# Minibinder mutants against a Chlamydiia ASPIC/UnbV domain-containing protein

The starting design is a 64-residue minibinder with this sequence: MSERNLKTPSGIRMRLIVREDGDDVEVVNEYFDEDGELSVERLVNEEAREMLADFLEAYEEMTQ

Its target is an ASPIC/UnbV domain-containing protein from Chlamydiia, possibly a single domain of it: MNINFNDLPWHDANLKYIHIDRSDPGNQDIVKILVEWPDGLASIIEFHDCYALKANMNFGIVANESILAAECLMDSDELNLIHSKWLKMGAKLKSLKCFSINTNSTNSTIDIFAKSYEIKDFHSE

The binder sits across two neighboring patches. Its T8, P9 and S10 lie against target Y51 and the loops nearby, while its strands and helix gather around target W86 and M89. At the edge, binder D33 and D35 form salt bridges with target K94. All structures and binding effects here are computed predictions, with no experimental measurement behind them.

Each mutant is made from the parent, the best design so far, which at first is the starting design. Residues belong to the binder unless marked as the target's.

1. P9R replaces a loop proline that rests against target D29, D49, C50 and Y51. The resulting binder is predicted to be far looser than the parent. It has no reliable placement on the target. Arginine might seem suited to the two aspartates, but proline's compact, rigid ring probably matters more.

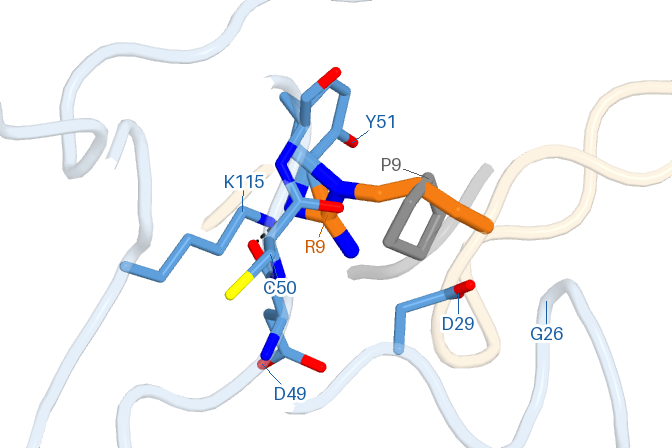
P9R, with the old side chain in gray, the new one in orange, and target residues including D29, D49 and Y51 in blue. The close-ups each come from a single predicted structure, whose polar contacts are dashed; the discussion ignores those that don't recur across predictions.

2. P9R is paired with A58L, which enlarges a helix alanine lying against target K88 and M89. This variant is predicted to be strongly affinity-lowering. No clear binding mode emerges, and since P9R alone does as much, the leucine cannot be judged.

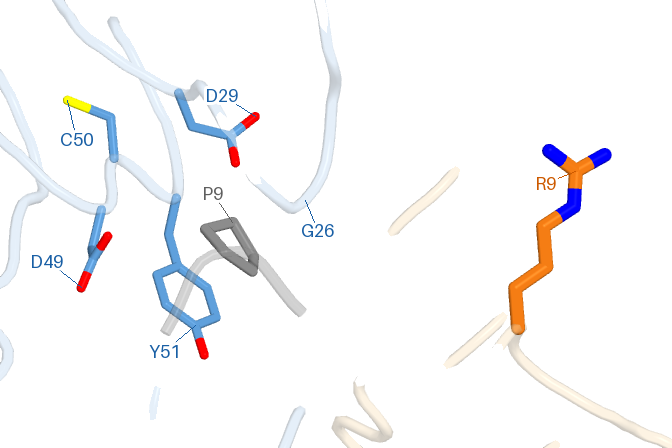
P9R, overlaid on the parent's pose, near target D29, D49 and Y51.

3. F55E and E61K alter the helix, where F55 leans on target M89 and E61 grazes target K85. Predicted engagement with the target fades sharply. The complex is uncertain. A carboxylate beside methionine and a lysine beside another lysine could both be unfavorable.

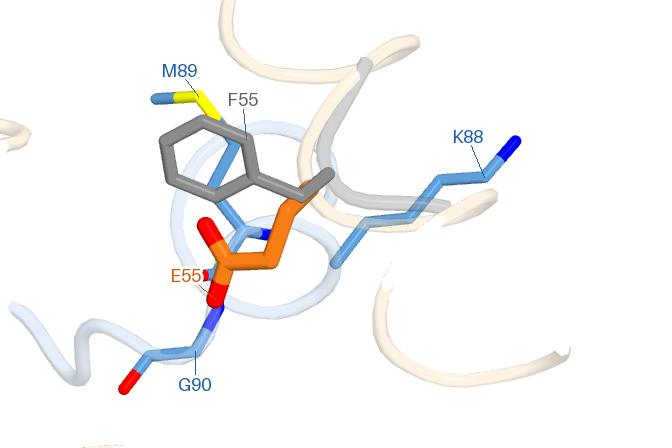
F55E, overlaid on the parent's pose, near target K88, M89 and G90.

4. S10M changes a loop serine that touches target D49 and hydrogen-bonds to target Y51. The binder is computed to be much looser than the parent. It finds no settled position, plausibly because methionine lacks the hydroxyl and needs more room.

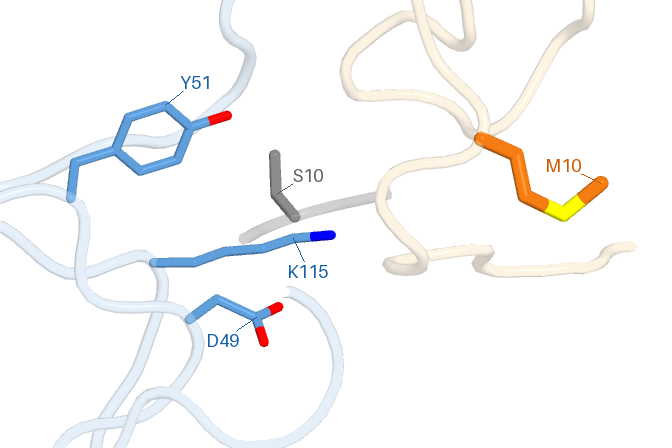
S10M, overlaid on the parent's pose, near target D49, Y51 and K115.

5. P9Y puts an aromatic ring in place of the proline beside target D29 and D49 through Y51. The result is a far looser predicted binder than the parent. Its placement is unreliable, suggesting that the trouble at this position goes beyond arginine's charge.

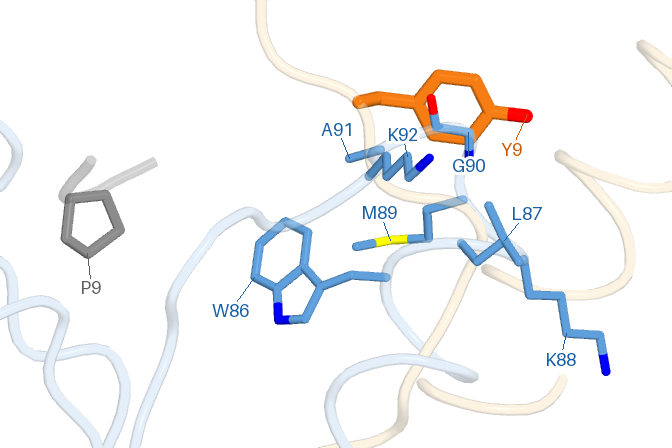
P9Y, overlaid on the parent's pose, with target W86 through K92.

6. L6Y, I12V and E34A come together. L6 contacts target W86 and M89, I12 meets target A91, and E34 lies along target L93 and K94, hydrogen-bonding to the latter's backbone. The variant is modelled as strongly affinity-lowering. With no dependable complex, crowding by tyrosine cannot be separated from the shortening of the other two side chains.

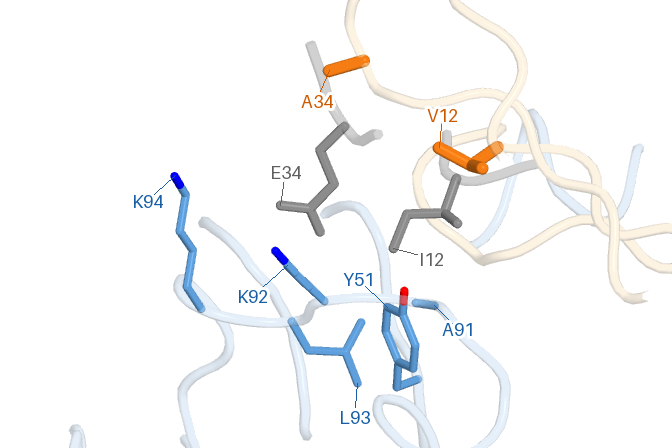
E34A and I12V with target A91 through K94.

7. L6I, M51Y and M62L are combined. L6 and M62 both touch target W86 and M89, M62 also reaches target K85, and M51 has no steady partner. Predicted engagement intensifies, and this mutant becomes the parent. I6 and L62 keep target W86 but leave M89, while the binder's new Y51 brushes target K88 through G90. N29 gains a hydrogen bond to the backbone of target M89. Target K115 picks up contact with S10 and a salt bridge with E34, whereas D54 and E57 release target K88. The binder may seat better overall, but no single mutation can be credited.

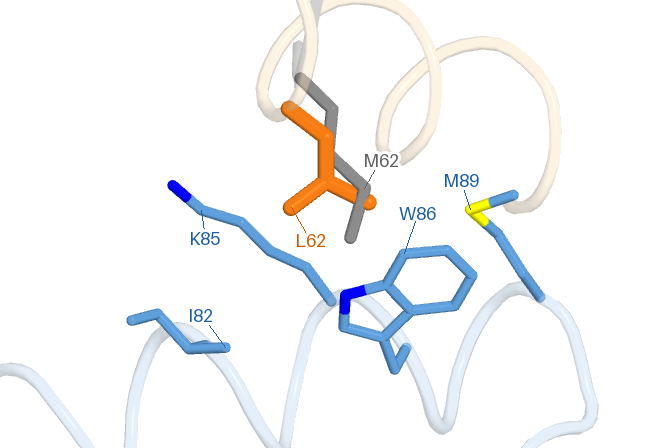
M62L with target K85, W86 and M89.

8. P9K replaces the proline beside target D49 and Y51, and L62M restores methionine next to target K85 and W86. Binding is expected to be much looser than the parent's. No definite pose results. The earlier proline substitutions make P9K the likelier cause.

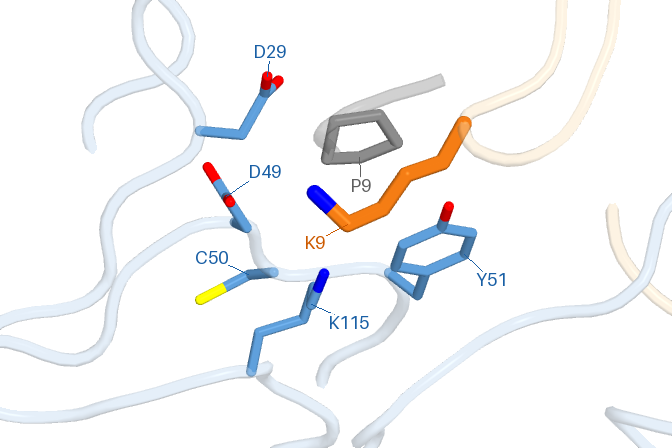
P9K, overlaid on the parent's pose, near target D29, D49 and Y51.

9. Y31R, F55P and Y59R replace three aromatic residues. Y31 touches target A91 and hydrogen-bonds to the backbone of target K92, while the other two contact target M89. This binder is predicted to be far looser than the parent. It cannot be placed with confidence. Proline may distort the helix, and arginine is probably a poor cover for methionine.

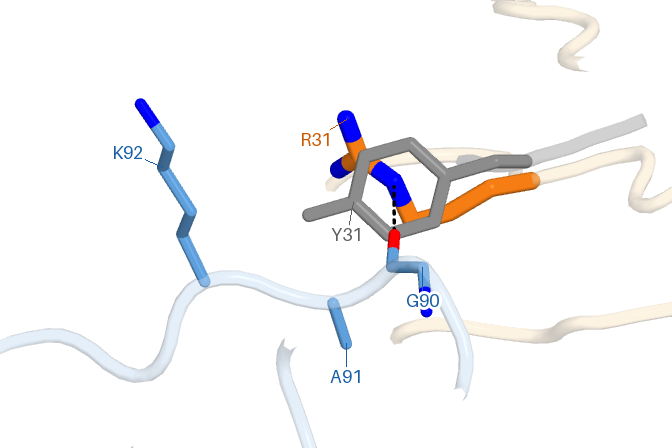
Y31R with target G90, A91 and K92.

10. P9R and L62F change the proline against target D49 through Y51 and the leucine against target K85 and W86. The pair is computed to be strongly affinity-lowering. The binding mode is unresolved, as with P9R alone, so little is learned about phenylalanine.

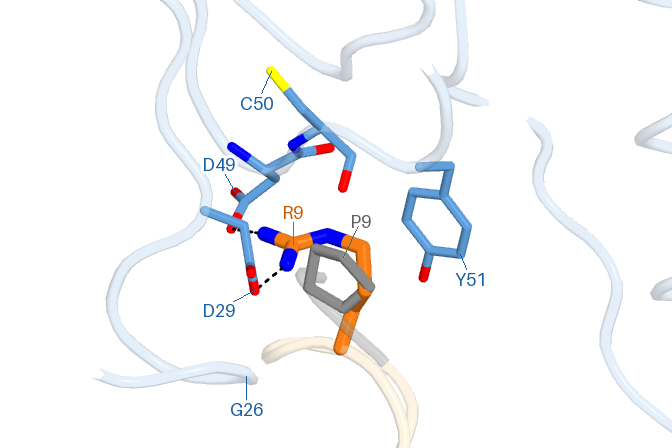
P9R with target D29, D49 and Y51.

11. A58M enlarges a residue facing target K85, K88 and M89, while L62V shortens one facing target K85 and W86. Modelled engagement falls steeply. No trustworthy complex is obtained. Methionine may crowd the helix's close approach, and valine has less reach and lower helix propensity than leucine.

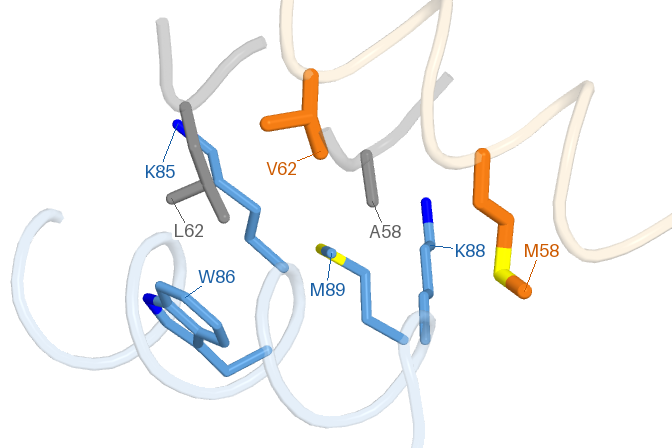
A58M and L62V with target K85, W86, K88 and M89.

12. Y59I changes a helix tyrosine resting on target M89. The binder is predicted to be looser than the parent. I59 still touches that methionine, whose backbone now hydrogen-bonds to binder Y51 instead of N29. The broad aromatic ring probably covers it better.

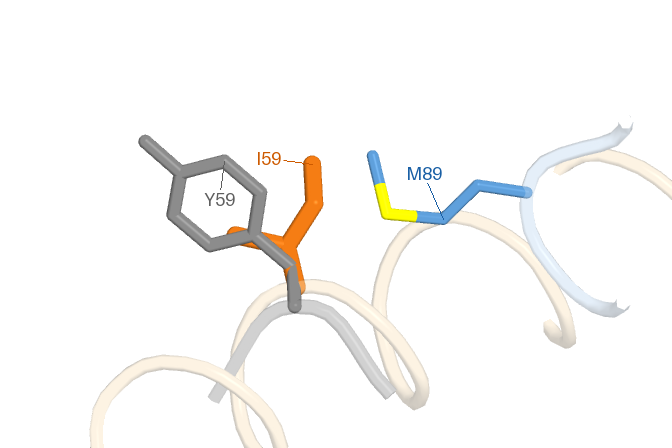
Y59I with target M89.

13. P9S puts a small polar residue where proline meets target D29 and D49 through Y51. The resulting binder is expected to be looser than the parent. Its position is uncertain, though the penalty is milder than with larger replacements. Serine may avoid crowding while still losing proline's rigidity.

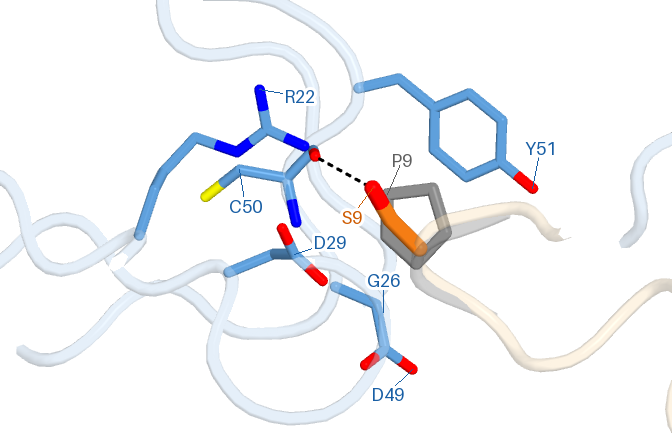
P9S with target D29, D49, C50 and Y51.

14. P9Y, Y59M and L62W alter residues that touch target Y51, M89 and W86, respectively. This variant is predicted to be strongly affinity-lowering. It has no well-defined pose. P9Y alone could account for that, leaving the helix mutations unjudged.

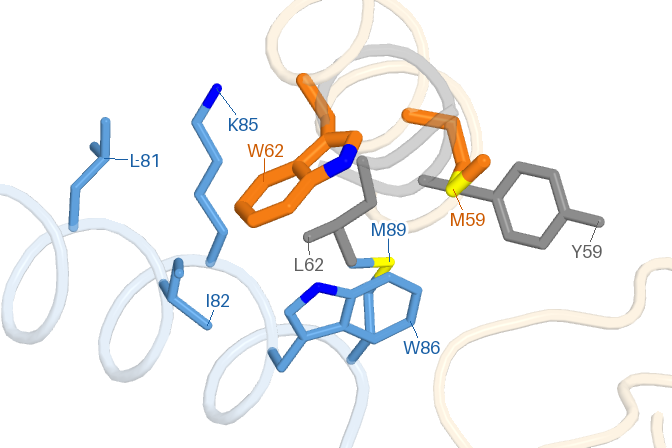
L62W and Y59M with target K85, W86 and M89.

15. F32K changes a third-strand residue with no persistent target contact. Predicted engagement strengthens, and the mutation is carried into the parent. K32 makes no steady contact either, but I12 now reaches target L93 and binder Y51 hydrogen-bonds to the backbone of target M89. The effect appears indirect, and the contacts do not show how it arises.

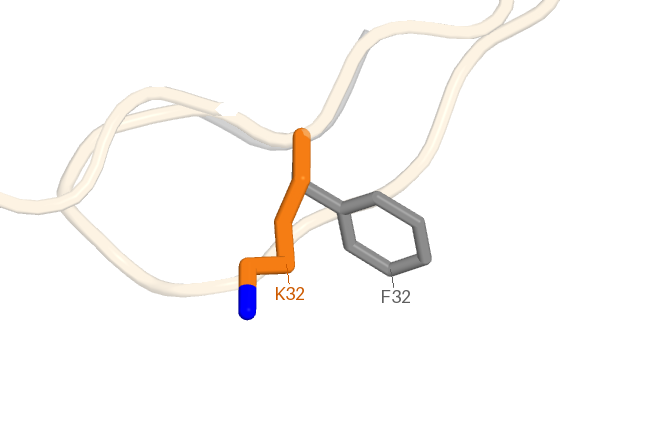
F32K, with no target residue near enough to draw.

16. P9R is made in the new parent, whose proline still lies against target D29 and D49 through Y51. Computed binding is far looser than the parent's. Again there is no reliable placement, so the changes elsewhere apparently do not relieve the need for proline.

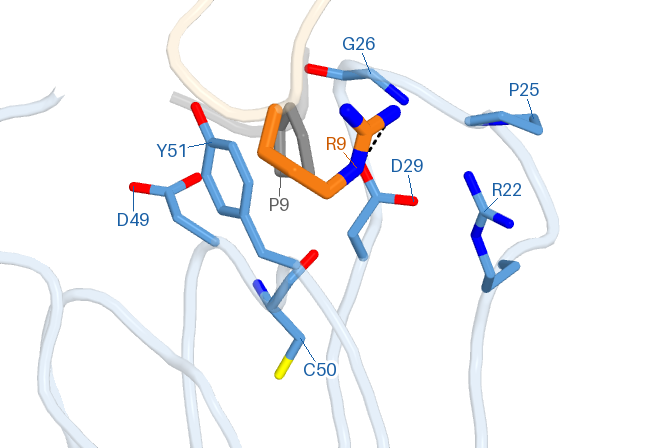
P9R with target G26, D29, D49 and Y51.

17. K7I, I12V and M14L alter the first two strands. K7 has no steady contact in this parent, I12 touches target A91 and L93, and M14 spans target M89 through A91. The result is a far looser predicted binder than the parent. No convincing complex is available to explain why. I12V also appears in mutant 6, which makes it a suspect, but neither case isolates it.

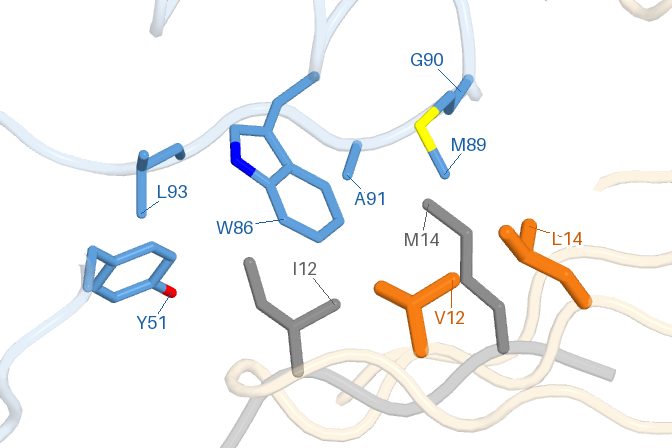
M14L and I12V, overlaid on the parent's pose, near target M89, A91 and L93.

18. M14I and Y31V introduce β-branched residues. M14 lies along target M89 through A91, and Y31 contacts target A91 and the backbone of target K92. The variant is modelled as affinity-enhancing and becomes the parent. I14 meets target W86 and M89, V31 sits against target G90, and K7 regains its hydrogen bond to target N27. I12 leaves target L93, and binder E34 and Y51 lose their hydrogen bonds to the target backbone. Better nonpolar fit and strand propensity may outweigh those losses, though the two mutations cannot be separated.

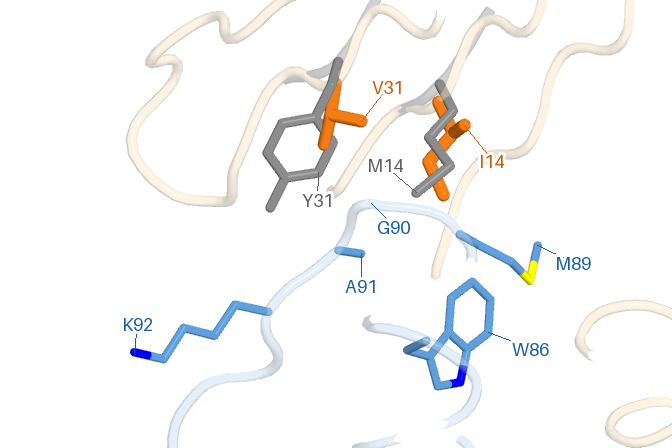
M14I and Y31V with target W86 and M89 through K92.

19. K7I, N29A and L62F are combined. K7 touches target G26 and hydrogen-bonds to target N27, N29 bonds to the backbone of target M89, and L62 contacts target K85 and W86. Predicted engagement fades. Both hydrogen bonds disappear, as do the contacts of P9 with target D49 and S10 with target K115. F62 adds contact with target M89 and E61 forms a salt bridge with target K85, apparently too little to compensate.

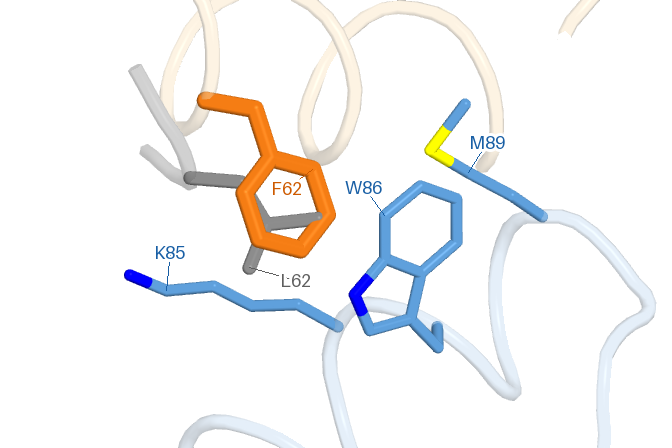
L62F with target K85, W86 and M89.

The best design overall is mutant 18, which carries L6I, M14I, Y31V, F32K, M51Y and M62L. Its interface is modelled with confidence, and its predicted binding is far better than the starting design's.

Its sequence is: MSERNIKTPSGIRIRLIVREDGDDVEVVNEVKDEDGELSVERLVNEEAREYLADFLEAYEELTQ

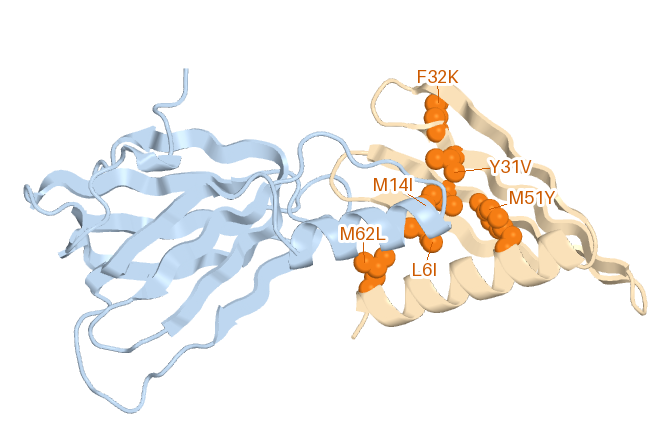
The whole final complex, with the target in pale blue, the binder in pale orange and side chains that differ from the start as orange spheres.

## What this target wants from a binder

Around target D49 through Y51, the predictions favor a compact loop, with proline at binder position 9 and the small hydroxyl residues T8 and S10 hydrogen-bonding to target Y51.

Around target W86 and M89, they favor a nonpolar cover of I6, I14, F55, Y59 and L62, with a small A58 where the helix comes close and V31 against target G90. Only position 59 is tested alone, and there tyrosine is preferred to isoleucine.

At the rim, the favored design uses polar side chains. K7 and N29 hydrogen-bond to target N27 and the target M89 backbone, while acidic E34 and D35 pair with target K115 and K94.

The predictions argue most clearly against replacing P9, especially with something large, and against methionine's bulk at position 10. Combined mutations also suggest, less firmly, avoiding charge or proline against target M89, a shorter residue at 12, a larger one at 58, and the loss of the K7 and N29 hydrogen bonds.